The target is a DUF1059 domain-containing protein from Eubacteriales, possibly a single domain of a longer chain. The site spans strands and loops, with a helix alongside, and mixes hydrophobic, polar and charged side chains. The binder is a nanobody, numbered sequentially rather than by an antibody scheme.

Target sequence: MIELTKINGETILINALQIEYVELIPESKVIMMNGKFHIVTEDKDELTRKVVEFMRASHKGTEWEA

Starting nanobody: QVQLVESGGGLVQAGGSLRLSCAASGYSVSNLYVGWYRQAPGKERELVAGIWARSDSTYYADSVKGRFTISRDNAKNTVYLQMNSLKPEDTAVYYCAARRPGETGKFYWGQGTQVTVSS

In the starting model, the binder's Tyr33, Leu47, Trp52 and Tyr59 gather around the target's Ile7. CDR2 reaches the target loop around Pro26, while CDR3 runs past the target's Thr5 and Thr41 to the helix bearing Glu46 and Lys50. Every structure and binding outcome here is computed, and none is measured. Each design is made from, and compared with, the best so far, called the incumbent.

## Positions 33 and 57

What comes of changing tyrosine 33 to tryptophan in CDR1 and serine 57 to glycine in CDR2? Predicted binding is stronger, and this design becomes the incumbent. Trp33 rests against the target's Ile7 and Thr41 as tyrosine did, and its broader ring may cover them better. Gly57 gives up serine's hydrogen bond to the target's Leu24 backbone and only grazes Ile25 and Pro26, while the binder's Tyr59 loses contact with the target's Ile39. Neither change can be credited alone.

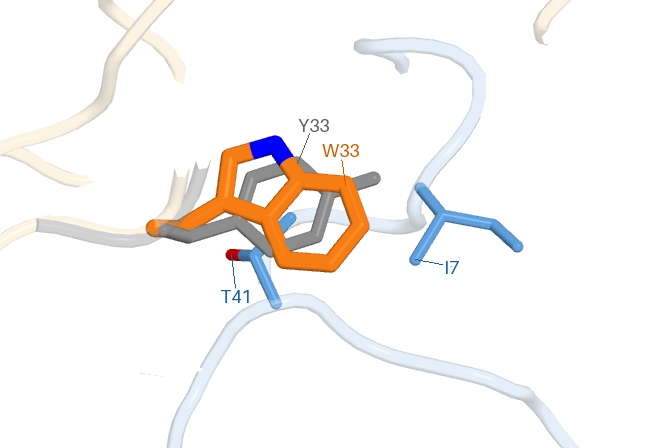
Tyrosine 33 to tryptophan beside Ile7 and Thr41, with the old side chain gray, the new one orange and target residues blue. Here and below, any dashes link polar atoms that lie close in one sampled model; the description keeps to bonds found in a majority of the models.

## Positions 33, 57, 58 and 107

How does the binder take tryptophan 33 to histidine, glycine 57 to tryptophan, threonine 58 to leucine and phenylalanine 107 to tyrosine? Predicted binding is far weaker, and the complex cannot be modelled reliably. Histidine offers less hydrophobic surface to the target's Ile7, and tyrosine adds a hydroxyl to a CDR3 ring that lay against the target's Thr5, Gly9 and Thr41. Either could matter, as could the added bulk in CDR2.

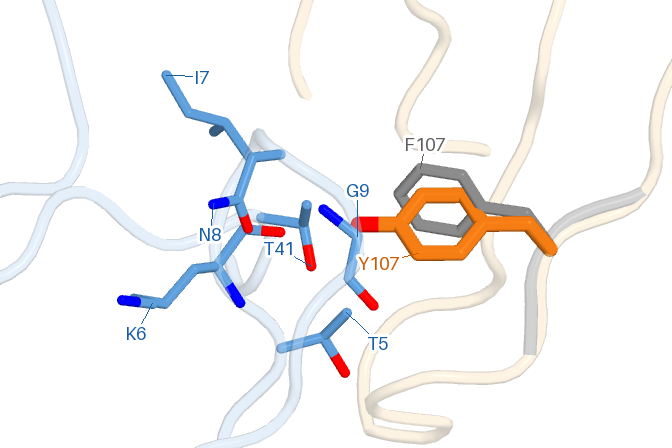
Phenylalanine 107 to tyrosine, laid onto the earlier pose near the target's Thr5, Gly9 and Thr41.

## Positions 52, 54, 99 and 102

What about tryptophan 52 to phenylalanine, arginine 54 to tyrosine, arginine 99 to asparagine and glycine 102 to serine? Together they are predicted to boost binding greatly, and all are carried into the new incumbent.

In CDR2, Phe52 keeps the target's Ile7, Glu27, Ser28 and Ile39 but sheds tryptophan's hydrogen bonds and its reach to Val40, Thr41 and Asp43. Arg54 had come to pair with the target's Asp45, close to the like charge of Arg49. Neutral Tyr54 lies against Asp43 instead.

In CDR3, Asn99 still touches and hydrogen-bonds to the target's Thr41, giving up arginine's contacts with Thr5 and Glu42 and its salt bridge to Glu46. Ser102 loses glycine's backbone hydrogen bond to Glu46. Elsewhere, the binder's Tyr37 gains the target's Asn8, Tyr59 regains Ile39, and Phe107 leaves Thr41. Closer fit and relief from repulsion may outweigh the lost bonds, though no change is isolated.

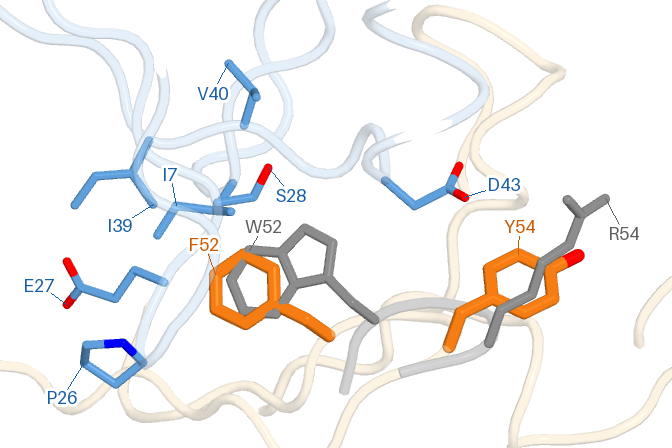
Tryptophan 52 to phenylalanine and arginine 54 to tyrosine, with the target's Ile7, Glu27, Ser28, Ile39 and Asp43.

## Positions 54, 99, 103 and 107

What follows from tyrosine 54 to arginine, asparagine 99 to leucine, glutamate 103 to tyrosine and phenylalanine 107 to methionine? Predicted binding is much weaker, with no dependable placement. Leucine cannot make asparagine's side-chain hydrogen bond to the target's Thr41, and methionine replaces the flat ring over the target's Thr5 and Gly9 with a flexible chain. The blame cannot be divided.

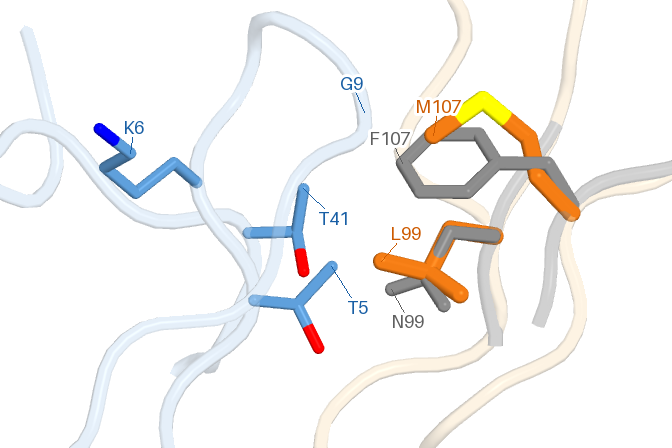
Phenylalanine 107 to methionine and asparagine 99 to leucine, overlaid on the earlier pose by the target's Thr5, Gly9 and Thr41.

## Positions 55 and 99

How do serine 55 to lysine and asparagine 99 to valine fare? They are predicted to diminish binding sharply, leaving the pose uncertain. Ser55 only brushed the target's Ile25, so the more evident loss is the bond to the target's Thr41, which valine's side chain cannot form. Lysine's length and charge may also contribute.

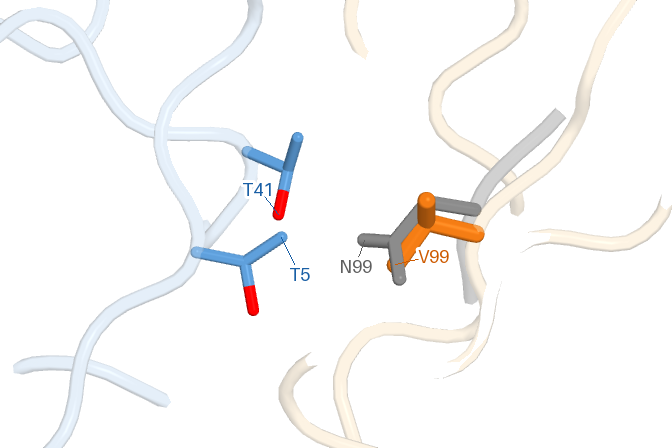
Asparagine 99 to valine near the target's Thr5 and Thr41.

## Positions 33 and 102

What happens with tryptophan 33 to tyrosine and serine 102 to tyrosine? Predicted binding is far weaker. Tyr33 still meets the target's Ile7 and Thr41, and Tyr102 skims the target's Glu46 as serine did, so the contacts do not explain the drop.

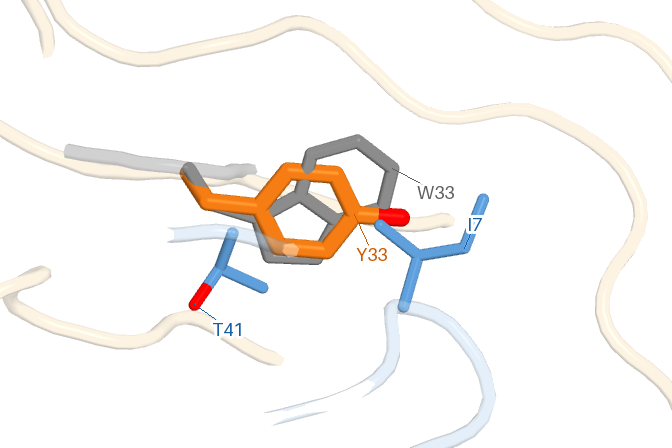
Tryptophan 33 to tyrosine beside the target's Ile7 and Thr41.

## Positions 54 and 99

And tyrosine 54 to histidine with asparagine 99 to leucine? This pair is predicted to diminish binding greatly, and no trustworthy pose emerges. Histidine offers a smaller ring where tyrosine met the target's Asp43, and leucine again has no polar group for the target's Thr41. Leucine's recurrence makes it a suspect, without isolating it.

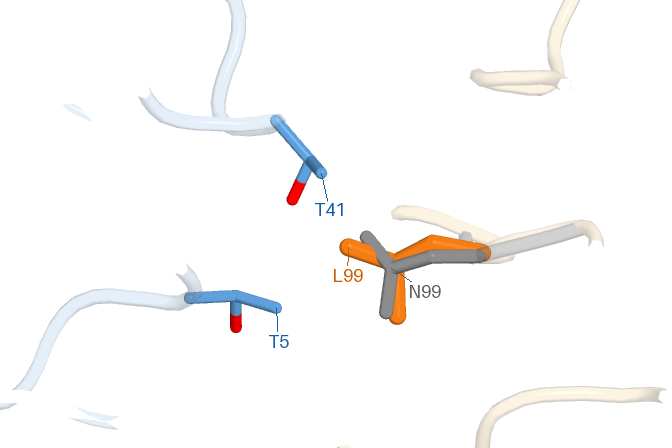
Asparagine 99 to leucine, set on the earlier pose near the target's Thr5 and Thr41.

## Positions 59 and 99

Where do tyrosine 59 to valine and asparagine 99 to glutamate lead? Predicted binding is much weaker, and the binder's position is unresolved. Valine is probably too short to cover the target's Ile7 and Ile39 as Tyr59 did. Glutamate brings negative charge toward the target's Thr41, whose neighbours Glu42 and Asp43 are already acidic.

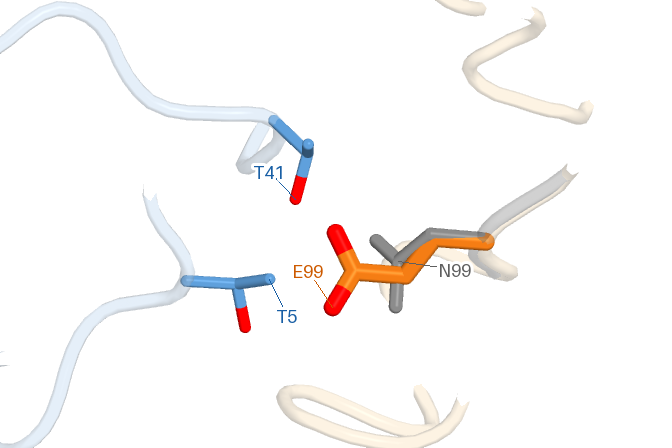
Asparagine 99 to glutamate, superposed on the earlier pose by the target's Thr5 and Thr41.

## Positions 57 and 101

What is the effect of glycine 57 to asparagine and proline 101 to tyrosine? Predicted binding is far weaker, without a credible pose. Both old residues touched the target lightly, Gly57 at Ile25 and Pro26, and Pro101 around Thr41 and Glu46. Their value may lie in loop shape, since glycine permits unusual backbone angles and proline restricts them.

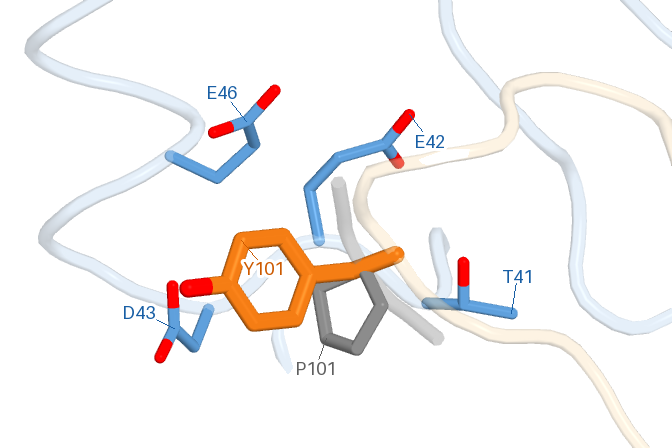
Proline 101 to tyrosine near the target's Thr41, Glu42, Asp43 and Glu46.

## Positions 102 and 105

How does CDR3 respond to serine 102 to asparagine and glycine 105 to glutamine? The changes are predicted to diminish binding severely, and the docking is unreliable. Ser102 had little contact, but the backbone of Gly105 hydrogen-bonded to the target's Thr5. Adding a side chain there may prevent so close an approach.

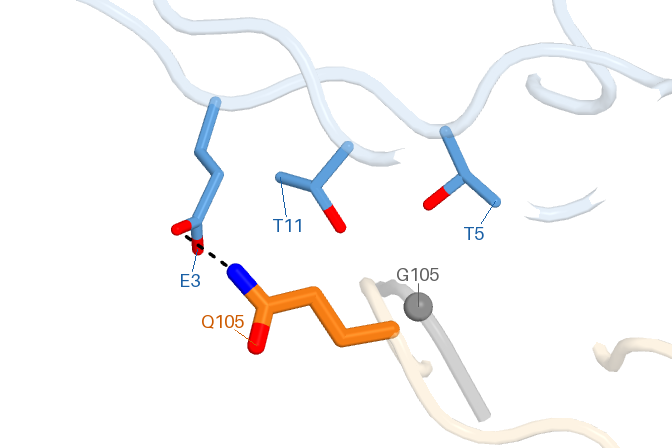
Glycine 105 to glutamine near the target's Glu3, Thr5 and Thr11.

## Positions 57, 59, 103 and 104

What results from glycine 57 to glutamate, tyrosine 59 to tryptophan, glutamate 103 to glycine and threonine 104 to serine? Predicted binding is much weaker, and no convincing complex forms. Thr104 lay against the target's Glu3 and Leu4 and hydrogen-bonded to Lys50; serine keeps the hydroxyl but lacks the methyl. A larger ring at binder position 59 might also crowd the target's Ile7.

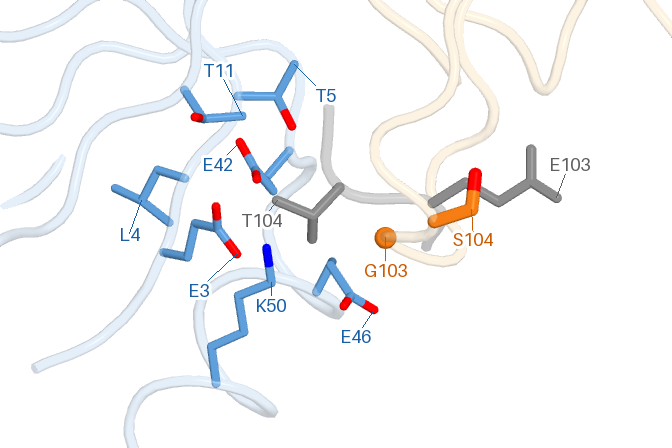
Threonine 104 to serine and glutamate 103 to glycine, laid onto the earlier pose near the target's Glu3, Leu4, Thr5 and Lys50.

## Positions 33 and 52

What do tryptophan 33 to glutamine and phenylalanine 52 to valine do? They are predicted to diminish binding greatly, with the pose left in doubt. Both remove rings from around the target's Ile7. Polar glutamine and short valine probably leave this hydrophobic patch poorly covered.

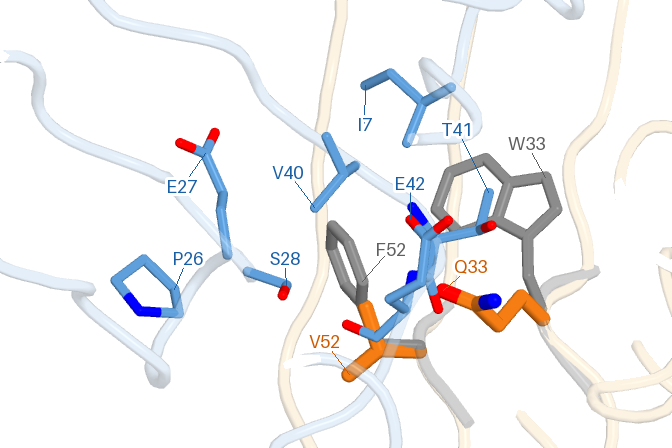
Phenylalanine 52 to valine and tryptophan 33 to glutamine, overlaid on the earlier pose around the target's Ile7, Ser28 and Thr41.

## Positions 101 and 107

What if the changes are proline 101 to tyrosine and phenylalanine 107 to tyrosine? Predicted binding is far weaker, and the model finds no secure placement. Losing proline may loosen CDR3, while the new hydroxyl at 107 may lack room or a partner near the target's Thr5 and Gly9. Neither change is tested alone.

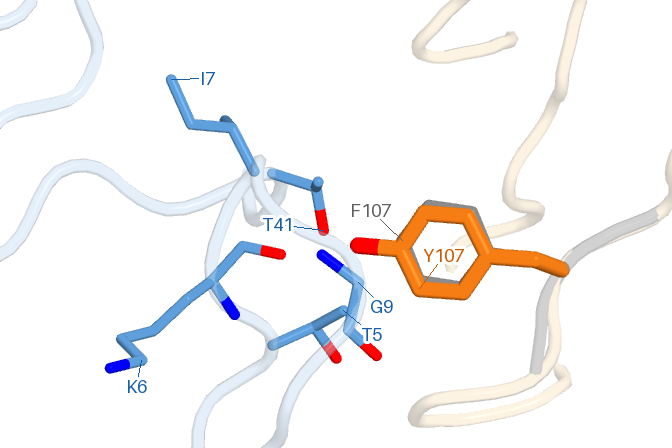
Phenylalanine 107 to tyrosine, set on the earlier pose beside the target's Thr5, Ile7 and Gly9.

## Positions 52 and 58

How about phenylalanine 52 to tyrosine with threonine 58 to valine? Predicted binding is much weaker. Val58 preserves the backbone hydrogen bond to the target's Pro26. Tyr52 gains bonds to the target's Ser28 and Val40 backbones but leaves Ile7 and Ile39, while the binder's Tyr54 and Asn99 lose their packing against the target's Asp43 and Thr41. The new bonds seem a poor trade for hydrophobic contact, though valine may share the blame.

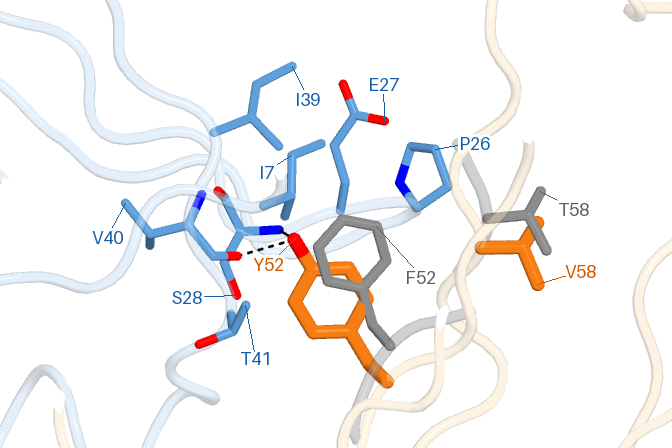
Phenylalanine 52 to tyrosine and threonine 58 to valine, with the target's Ile7, Pro26, Ser28, Ile39 and Val40.

## Positions 52, 54, 55 and 99

What comes of phenylalanine 52 to glutamine, tyrosine 54 to phenylalanine, serine 55 to arginine and asparagine 99 to glutamine? The set is predicted to diminish binding steeply, and no pose is dependable. Gln52 puts a polar chain where a ring met the target's Ile7 and Ile39. Gln99 keeps an amide, but its extra length may misplace it against the target's Thr41.

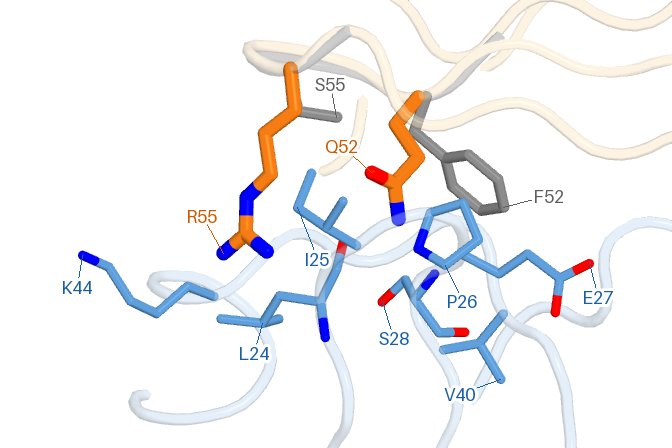
Phenylalanine 52 to glutamine and serine 55 to arginine, superposed on the earlier pose near the target's Ile25, Glu27 and Ser28.

## Positions 33 and 99

What happens on returning tryptophan 33 to tyrosine and asparagine 99 to arginine? Predicted binding is far weaker, with no reliable pose. Both residues contacted the target's Thr41 in the starting design, so neither is inherently unable to fit. Their worth apparently depends on the surrounding binder residues.

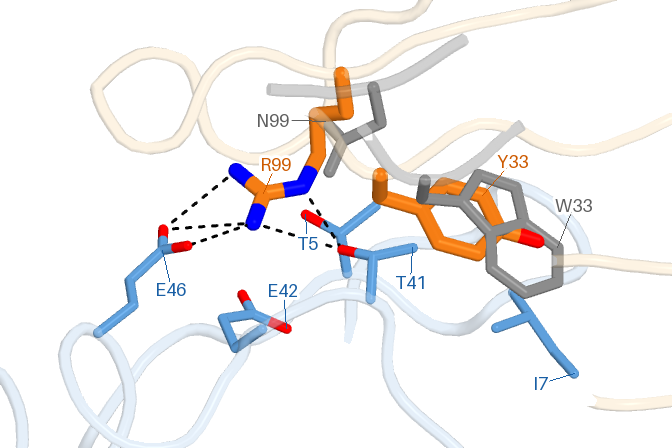
Asparagine 99 to arginine and tryptophan 33 to tyrosine near the target's Ile7, Thr41 and Glu46.

## Positions 55 and 102

How do serine 55 to threonine and serine 102 to threonine compare? Predicted binding is essentially unchanged, and the incumbent stays. Thr55 has no lasting contact where serine brushed the target's Ile25, and Thr102 still only skims the target's Glu46. These peripheral positions seem to have room for an extra methyl.

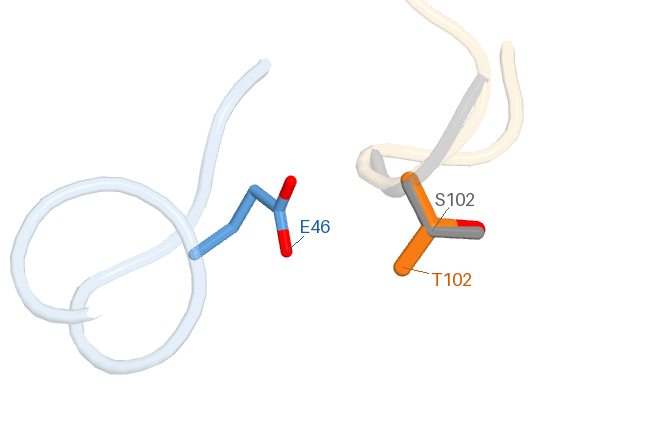
Serine 102 to threonine beside the target's Glu46.

## Positions 52 and 104

What follows from phenylalanine 52 to methionine and threonine 104 to arginine? Predicted binding is much weaker, and the arrangement is uncertain. Methionine is hydrophobic but offers the target's Ile7 and Ile39 no flat ring. Arginine brings a positive charge to where threonine bonded with the target's Lys50, which may cause repulsion.

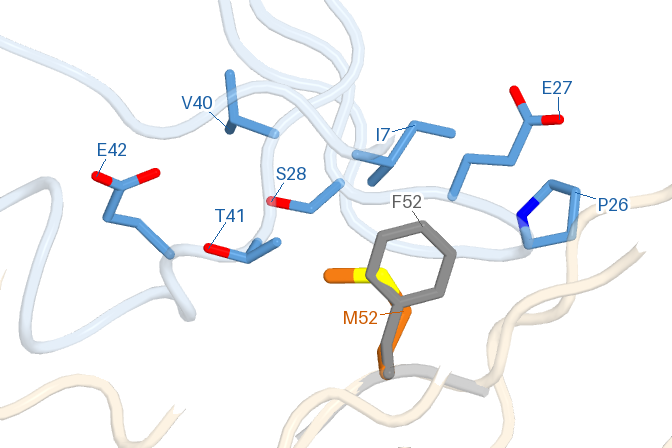
Phenylalanine 52 to methionine, laid onto the earlier pose near the target's Ile7, Glu27 and Ser28.

## Positions 57 and 104

What about glycine 57 to leucine and threonine 104 to phenylalanine? They are predicted to diminish binding heavily, and the binder cannot be placed with confidence. Phenylalanine has no hydroxyl for the target's Lys50 and may be too bulky beside Glu3 and Leu4. Leucine could likewise crowd the target's Ile25 and Pro26.

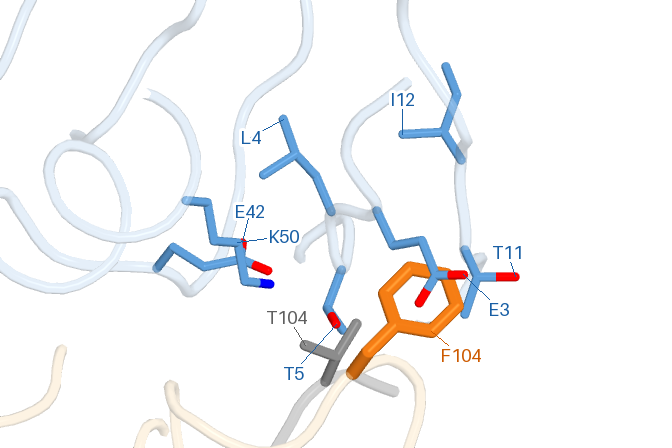
Threonine 104 to phenylalanine near the target's Glu3, Leu4 and Lys50.

## The best design and what the target favors

The best design carries Trp33 and Gly57 from the first design and Phe52, Tyr54, Asn99 and Ser102 from the third. Its predicted binding is far stronger than the starting nanobody's, and its modelled interface is moderately confident.

Final nanobody: QVQLVESGGGLVQAGGSLRLSCAASGYSVSNLWVGWYRQAPGKERELVAGIFAYSDGTYYADSVKGRFTISRDNAKNTVYLQMNSLKPEDTAVYYCAANRPSETGKFYWGQGTQVTVSS

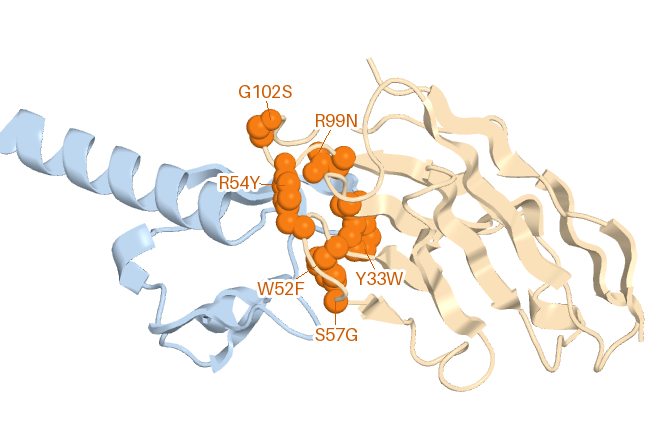
The whole final complex, with the target pale blue, the binder pale orange and side chains that differ from the start as orange spheres.

The predictions favor a hydrophobic, largely aromatic enclosure for the target's Ile7, built from the binder's Trp33, Leu47, Phe52 and Tyr59, with Phe52 and Tyr59 also covering Ile39. The framework's Tyr37 bonds to the Ile7 backbone and rests against Asn8. Around that core, they favor a short, neutral amide at binder position 99 for the target's Thr41, tyrosine at 54 against Asp43, threonine at 104 for Glu3, Leu4 and Lys50, and phenylalanine at 107 over Thr5 and Gly9. The backbones of the binder's Thr58 and Gly105 bond to the target's Pro26 and Thr5.

Because changes always come in groups, these preferences are inferences. The predictions argue against removing the core rings, adding bulk at binder positions 57, 101 or 105, putting a hydrophobic or charged residue at 99, and trading contact with the target's isoleucines for extra hydrogen bonds. Binder positions 55 and 102 appear to accept serine or threonine, but every design with something larger there has much weaker predicted binding.